The target was a DNA-binding transcriptional MerR regulator from Azospirillaceae.

Target sequence: MPDGAPVTAVEETYTISQLAEAFELTPRTIRYYEDEGLLTPRREGQQRVYTHRDWARLKLIMRGKRLGFTIAGIKDFLDLYEVGDAQVPQMRFLLKSARDRITTLEQQLRDVQQTLVDLKDIESLVVDHLAKKGALDV

Starting antibody Fv, numbered sequentially along each chain: VH: QVQLVQSGAEVKKPGSSVKVSCKASGYSSTDHDLNWVRQAPGQGLEWMGEILPQVDHIYYNEKFKAKATITADKSTSTAYMELSSLRSEDTAVYYCARDDDPRTGGMAYWGQGTTVTVSS VL: DIQMTQSPSSLSASVGDRVTITCRASQDIDDLLNWYQQKPGKAPKLLIYYAKRLASGVPSRFSGSGSGTDFTFTISSLQPEDIATYFCQQDYDYTWTFGGGTKVEIK

All structures and binding outcomes here are computer predictions, not measurements.

## Mutant 1

Judged against the starting design, heavy-chain Leu52→Ile with light-chain Tyr92→Phe was predicted to bind far more weakly. Leu52 had rested against target Arg28, and Tyr92 had hydrogen-bonded to target Arg31 and Gln46. The mutant could not be placed reliably, so the effects of altered branching and a missing hydroxyl could not be separated.

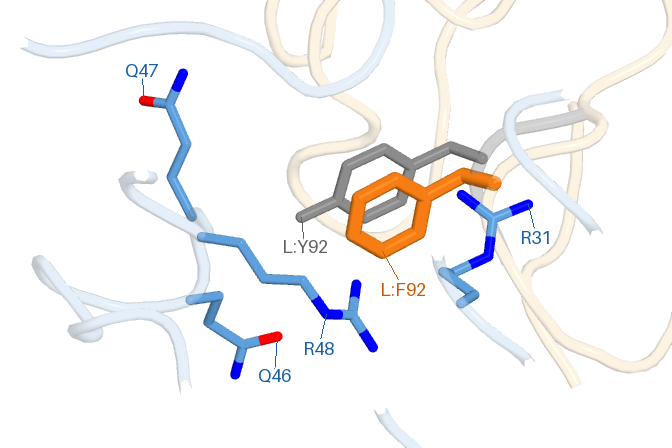
Light-chain Tyr92→Phe near target Arg31, Gln46, Gln47 and Arg48, with the old side chain gray, the new one orange and target residues blue. Dashes in these pictures mark polar contacts in a single prediction; the text goes by what most predictions agree on, which may be fewer bonds.

## Mutant 2

For heavy-chain Val55→Tyr with light-chain Tyr94→Asp, the predicted change in binding was a large increase. In CDR-H2, Tyr55 kept valine's packing against target Tyr32 and Tyr33, reached Ile71, and hydrogen-bonded to Tyr33 and Lys65. In CDR-L3, Asp94 kept the backbone hydrogen bond to target Arg28 and added salt bridges to Arg28 and Arg31, despite lying near the like-charged Asp35.

Both plausibly helped, the tyrosine by spanning a partly hydrophobic helical surface and the aspartate by complementing the arginines. This became the working design.

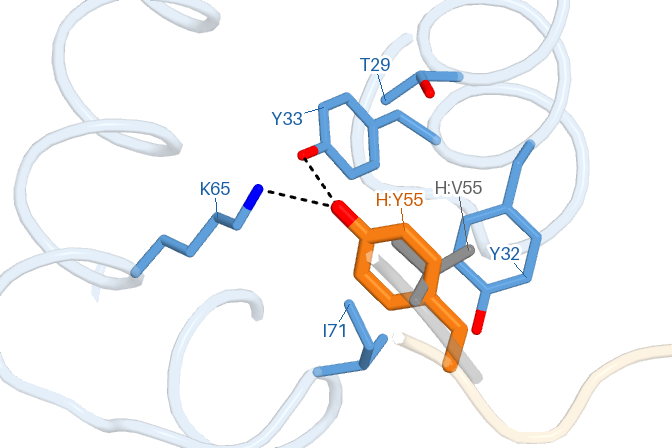
Heavy-chain Val55→Tyr among target Thr29, Tyr32, Tyr33, Lys65 and Ile71.

## Mutant 3

When heavy-chain Leu52→Val and light-chain Asp28→Tyr were modeled, the complex was destabilized. Leucine had covered target Arg28 and Tyr32, whereas the shorter valine only grazed Arg28, and heavy-chain Tyr55 lost its hold on target Tyr33. These losses apparently outweighed the new tyrosine's added contacts with target Gln46 and Gln47. Neither mutation was kept.

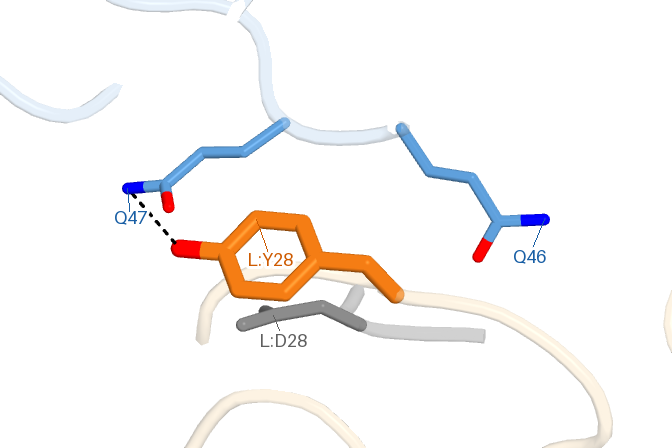
Light-chain Asp28→Tyr beside target Gln46 and Gln47.

## Mutant 4

Relative to the working design, heavy-chain Tyr55→Arg with light-chain Asp30→Ser, Arg53→Asn and Tyr92→Leu gave much weaker predicted binding and was rejected. No dependable pose emerged. Arg55 would have replaced a well-packed ring with a positive charge near target Lys65, and Asn53 could not retain the salt bridge to target Glu21. Contacts from Asp30 to target Thr15 and Gln47, and from Tyr92 to target Arg48, were also at stake.

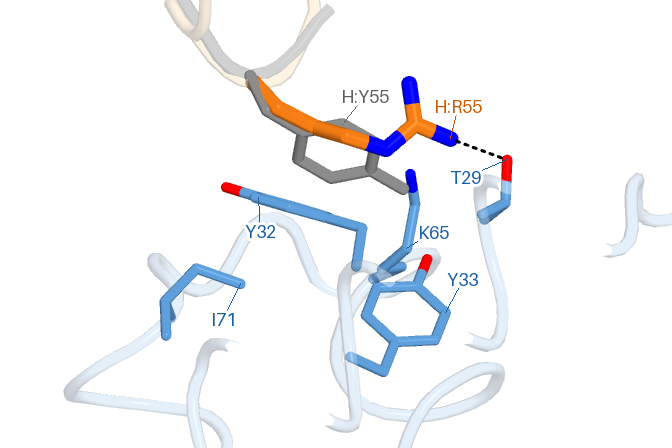
Heavy-chain Tyr55→Arg with target Thr29, Tyr32, Tyr33, Lys65 and Ile71.

## Mutant 5

The computed effect of heavy-chain Tyr55→Val and His57→Tyr was a decrease in binding. Valine touched only target Tyr32, giving up Tyr33, Lys65 and Ile71, while Tyr57 simply packed against Tyr32 as histidine had. This suggested that the reach of Tyr55 mattered, although the accompanying mutation prevented a clean test. The working design stood.

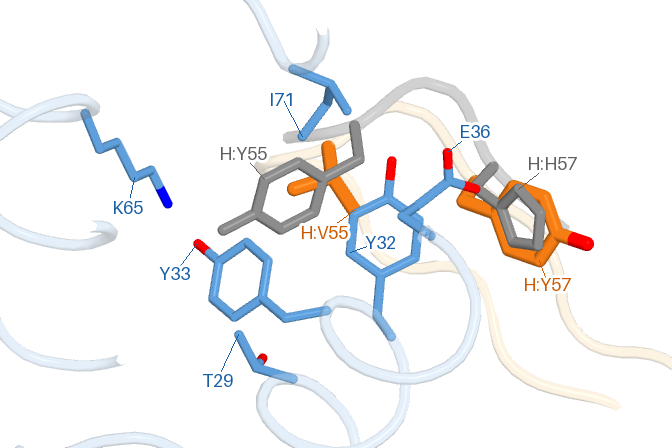
Heavy-chain Tyr55→Val and His57→Tyr near target Thr29, Tyr32, Tyr33, Glu36, Lys65 and Ile71.

## Mutant 6

Modeling heavy-chain Gln54→Glu, Arg103→Pro, Thr104→Leu and Ala108→Gly stabilized the complex. Glu54 turned a hydrogen bond with target Lys65 into a salt bridge. In CDR-H3, Pro103 lay against target Glu21 where arginine had touched Glu24, and neighboring Pro102 regained Glu24. Positions 104 and 108 made no lasting target contact before or after.

The new charge pair was the simplest explanation, though a change in loop shape could have contributed. All four mutations entered the working design.

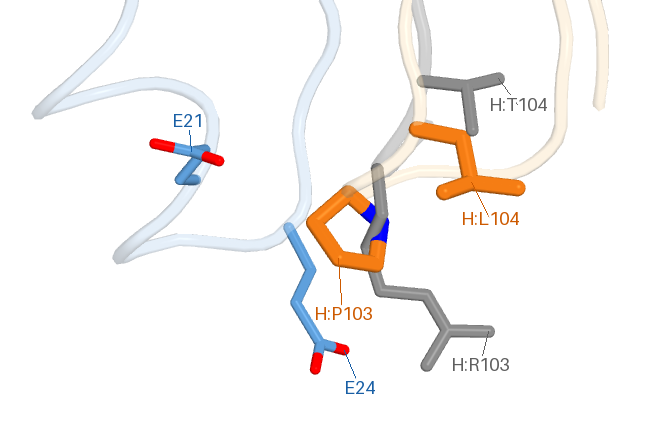
Heavy-chain Arg103→Pro and Thr104→Leu near target Glu21 and Glu24.

## Mutant 7

Compared with the updated working design, heavy-chain Leu52→Met and Pro103→Ile with light-chain Asp28→Gly and Tyr50→Ser left predicted binding about the same. Methionine preserved the packing on target Arg28 and Tyr32. Ile103 shifted from target Glu21 to Glu24, Leu25 and Thr26, as heavy-chain Pro102 lost contact there.

Gly28 scarcely reached target Gln47, and Ser50 gave up tyrosine's contacts with target Ser17, Glu21 and Pro27. Those contacts were either dispensable or offset, perhaps by heavy-chain Leu104 meeting Pro27. Nothing was carried forward.

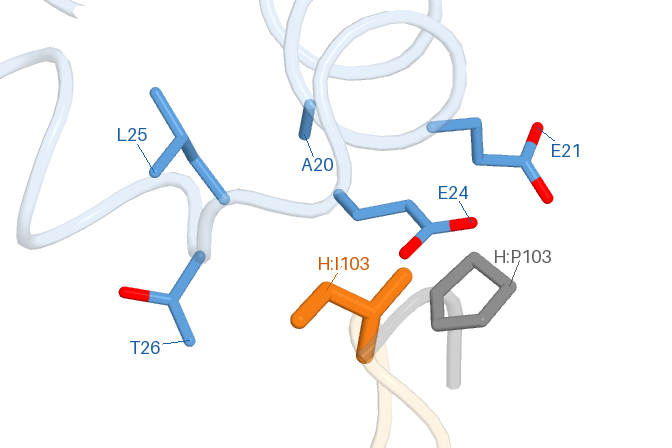
Heavy-chain Pro103→Ile beside target Ala20, Glu21, Glu24, Leu25 and Thr26.

## Mutant 8

For heavy-chain Glu54→Gln, Tyr55→Val and Pro103→Arg with light-chain Asp94→Tyr, the predicted change in binding was a steep decrease, and no reliable pose was found. These reversions removed the side chains that formed salt bridges from positions 54 and 94 to target Lys65, Arg28 and Arg31, along with the ring that reached target Ile71. The result supported keeping the earlier mutations as a group, without ranking them.

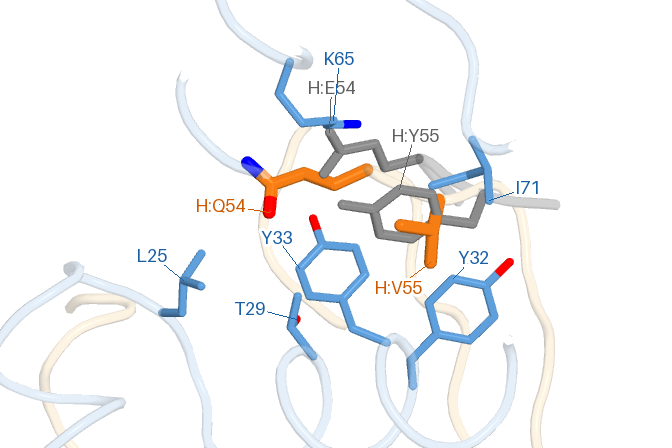
Heavy-chain Tyr55→Val and Glu54→Gln with target Leu25, Thr29, Tyr32, Tyr33, Lys65 and Ile71.

## Mutant 9

When heavy-chain Glu50→Trp and Pro103→Tyr were modeled, the complex was strongly destabilized. Tryptophan still touched target Arg28 but could not form glutamate's salt bridge, and Tyr103 met target Leu25 instead of Glu21. Heavy-chain Asp33 picked up a salt bridge to Arg28, yet heavy-chain Leu52 and Tyr59 lost that arginine. The added bulk probably disturbed the fit around it, and the mutant was dropped.

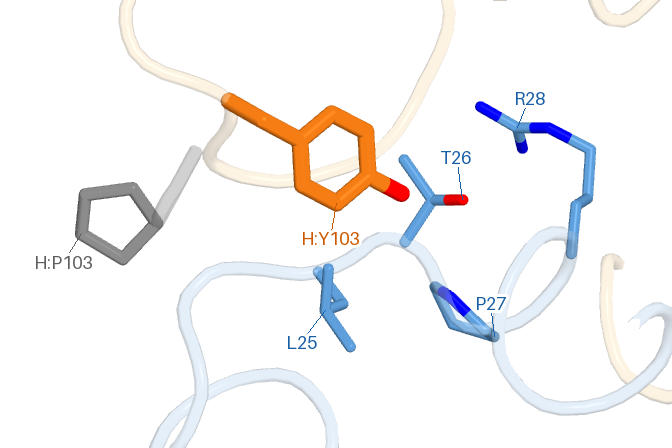
Heavy-chain Pro103→Tyr near target Leu25, Thr26, Pro27 and Arg28, with the old binder laid onto the new pose.

## Mutant 10

Against the working design, light-chain Asp31→Lys and Ala55→Gln conferred essentially no change in predicted binding and were not adopted. Lys31 lost aspartate's hydrogen bond to target Ser17, while light-chain position 55 stayed off the interface. Heavy-chain Leu104 gained contact with target Ser17, Glu21 and Pro27, so the hydrogen bond seemed either minor or replaceable.

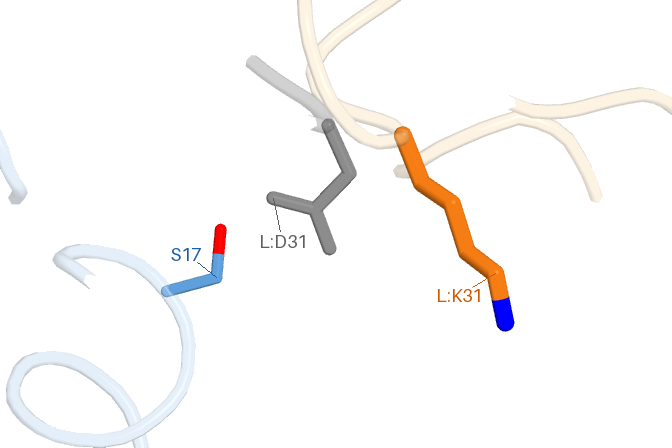
Light-chain Asp31→Lys beside target Ser17.

## Mutant 11

The computed effect of heavy-chain Tyr59→Thr and Asp99→Ser with light-chain Leu32→Ser and Tyr92→Phe was a large decrease in binding. Thr59 kept target Arg28 but lost the packing on Tyr32 and the hydrogen bond to Asp35, and Ser99 no longer reached target Thr26. Ser32 left the hydrophobic target residues Ile16 and Pro27, while Phe92 traded a hydrogen bond to the target Arg48 backbone for contacts with Arg31 and Gln47. Shrinking several side chains likely left the interface underpacked. None was kept.

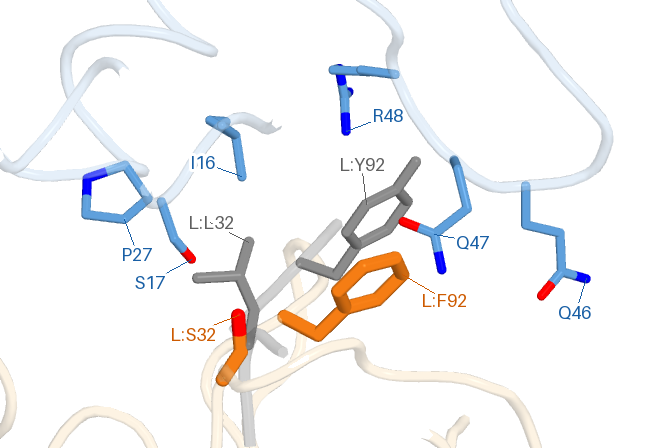
Light-chain Tyr92→Phe and Leu32→Ser among target Ile16, Ser17, Pro27, Gln46, Gln47 and Arg48.

## Mutant 12

Modeling heavy-chain Asp33→Trp, Tyr55→Phe and His57→Val with light-chain Asp31→Ser greatly destabilized the complex. Phe55 retained target Tyr32 and Ile71 but, lacking a hydroxyl, lost the hydrogen bonds to Tyr33 and Lys65. Trp33 engaged target Arg28, Thr29 and Tyr32, where aspartate had made little contact, and heavy-chain Leu52 lost Arg28. Val57 still met target Tyr32, and Ser31 only brushed target Ser17.

The missing hydroxyl and crowding by tryptophan were both plausible causes. The working design was retained.

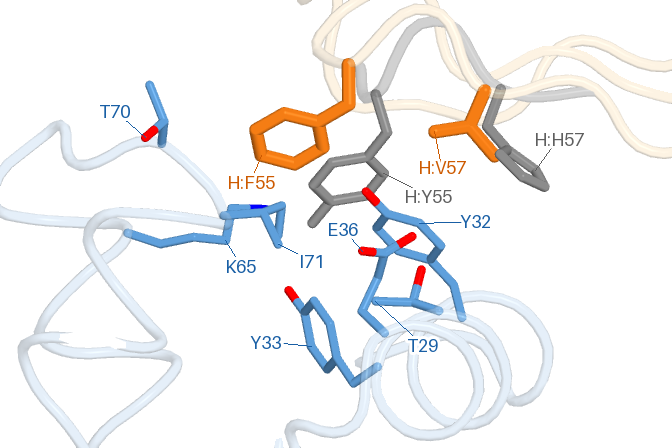
Heavy-chain Tyr55→Phe and His57→Val with target Thr29, Tyr32, Tyr33, Glu36, Lys65, Thr70 and Ile71.

## Mutant 13

Judged against the working design, heavy-chain Ser28→Thr and His32→Tyr made no appreciable difference to predicted binding. Neither CDR-H1 position held a steady contact with the target before or after, which probably explained the tolerance. They were not carried forward.

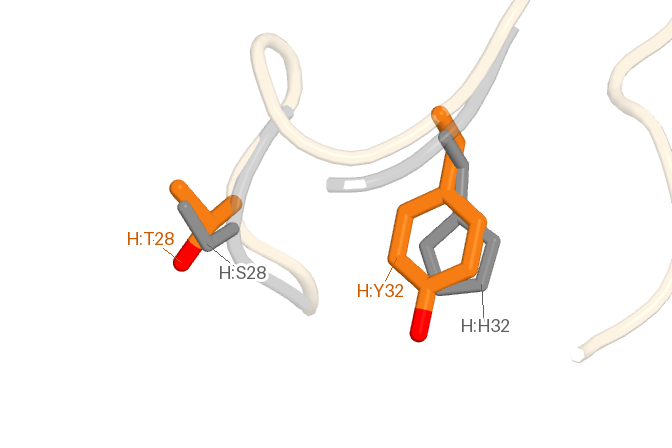
Heavy-chain Ser28→Thr and His32→Tyr, with no target residue close enough to draw.

## Mutant 14

For light-chain Asp28→Asn, Arg53→Lys, Tyr92→Glu and Asp94→Trp, the predicted change in binding was a decrease. Lys53 preserved the salt bridge to target Glu21 and Glu92 formed one with target Arg48, while Asn28 largely lost target Gln47. Trp94 packed against target Arg28, Arg31 and Tyr32 and hydrogen-bonded to Asp35, but forfeited aspartate's salt bridges. Charge seemed to suit this position better than bulk, though it was not tested alone. The mutant was set aside.

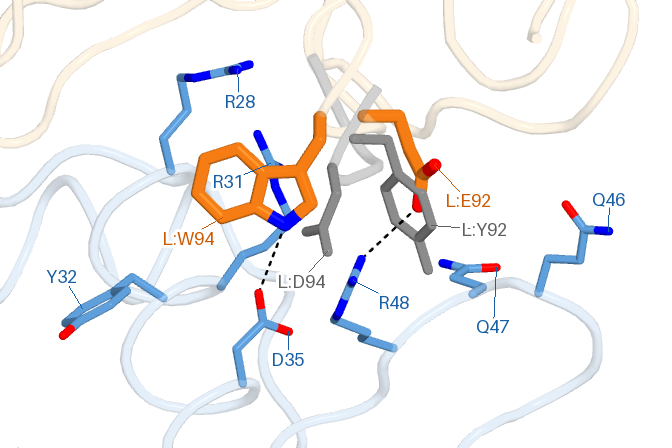
Light-chain Asp94→Trp and Tyr92→Glu among target Arg28, Arg31, Tyr32, Asp35, Gln46, Gln47 and Arg48.

## Mutant 15

When heavy-chain Pro103→Val and light-chain Asp93→Pro were modeled, the complex was sharply destabilized. Val103 left target Glu21 and only skimmed Leu25 and Thr26. Pro93 exchanged a salt bridge to target Arg48 for contacts with Ile16, Pro27, Arg28 and Arg31. Light-chain Asp94 picked up Arg48, but heavy-chain Leu52 and Tyr59 lost Arg28. Proline may have reshaped CDR-L3 at the expense of the heavy-chain fit. Neither mutation was retained.

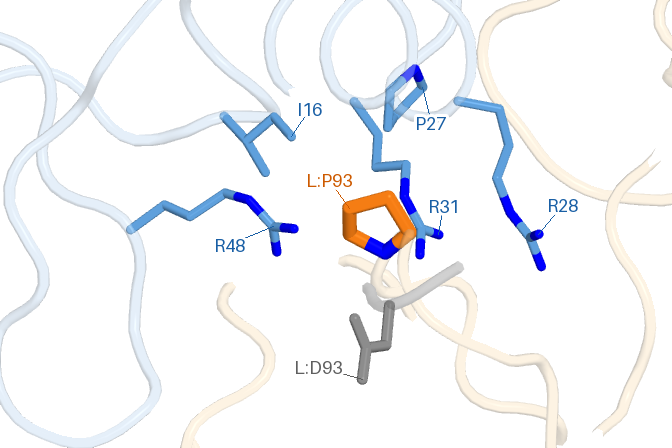
Light-chain Asp93→Pro with target Ile16, Pro27, Arg28, Arg31 and Arg48.

## Mutant 16

Relative to the working design, heavy-chain Tyr59→Asp and Pro102→Val were predicted to weaken binding greatly and were rejected. Asp59 gained a salt bridge to target Arg28 but lost Tyr32 and Asp35, and Val102 lost proline's packing on target Glu24 and Leu25. Pro102 had lost those contacts in mutants 7 and 10 without a net penalty, so suspicion fell more on the missing ring, as it could with threonine at position 59.

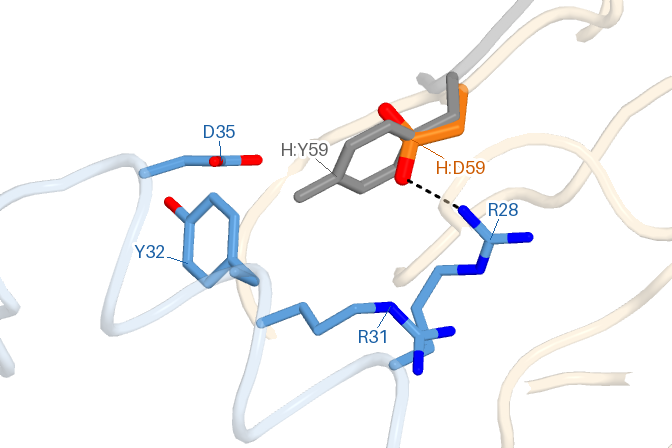
Heavy-chain Tyr59→Asp near target Arg28, Arg31, Tyr32 and Asp35.

## Mutant 17

The computed effect of light-chain Asp30→Glu and Thr95→Pro on binding was negligible. Glu30 stayed against target Thr15 and moved its hydrogen bond from Gln47 to the Ile16 backbone, apparently an even exchange. Position 95 remained out of contact. Light-chain Asp94 lost its backbone hydrogen bond to target Arg28 but kept its salt bridges. The working design was unchanged.

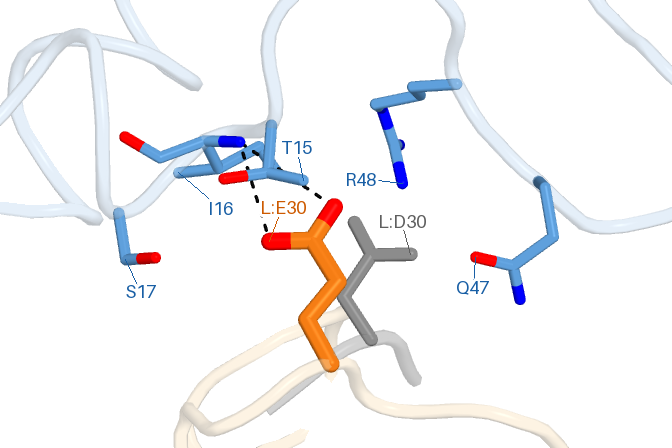
Light-chain Asp30→Glu with target Thr15, Ile16, Ser17, Gln47 and Arg48.

## The final design and what the predictions favored

The best design was mutant 6, carrying heavy-chain Gln54→Glu, Val55→Tyr, Arg103→Pro, Thr104→Leu and Ala108→Gly with light-chain Tyr94→Asp. It was predicted to bind far better than the start, with moderate confidence in the modeled interface.

Final sequence: VH: QVQLVQSGAEVKKPGSSVKVSCKASGYSSTDHDLNWVRQAPGQGLEWMGEILPEYDHIYYNEKFKAKATITADKSTSTAYMELSSLRSEDTAVYYCARDDDPPLGGMGYWGQGTTVTVSS VL: DIQMTQSPSSLSASVGDRVTITCRASQDIDDLLNWYQQKPGKAPKLLIYYAKRLASGVPSRFSGSGSGTDFTFTISSLQPEDIATYFCQQDYDDTWTFGGGTKVEIK

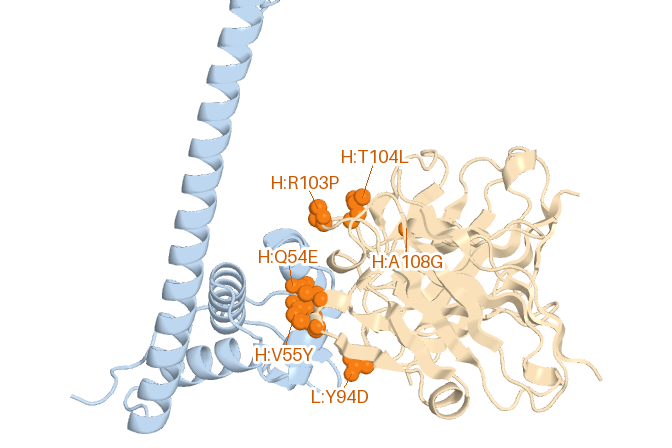
The final complex, with the target pale blue, the binder pale orange and side chains that differ from the start shown as orange spheres.

Every mutant combined mutations, so preferences at single positions remained inferences. The predictions favored acidic side chains facing the target's basic residues: heavy-chain Glu50 at Arg28, heavy-chain Glu54 at Lys65, light-chain Asp94 at Arg28 and Arg31, and light-chain Asp93 at Arg48.

They also favored close packing around target Tyr32. Heavy-chain position 55 did best with tyrosine, whose ring reached target Ile71 and whose hydroxyl could bond to Tyr33 and Lys65. Heavy-chain Tyr59 spanned target Arg28, Tyr32 and Asp35, and heavy-chain position 52 suited leucine or methionine. Light-chain Leu32 over target Ile16 and Pro27, and light-chain Tyr92 beside target Arg48, also appeared worth keeping.

Light-chain positions 28, 30, 31 and 50 and heavy-chain positions 28, 32 and 103 each tolerated some change. The predictions disfavored tryptophan crowding target Arg28, smaller side chains at heavy-chain positions 55 and 59, and proline at light-chain position 93. New contacts generally failed to compensate when the existing packing and charge pairing around target Arg28 and Tyr32 were disturbed.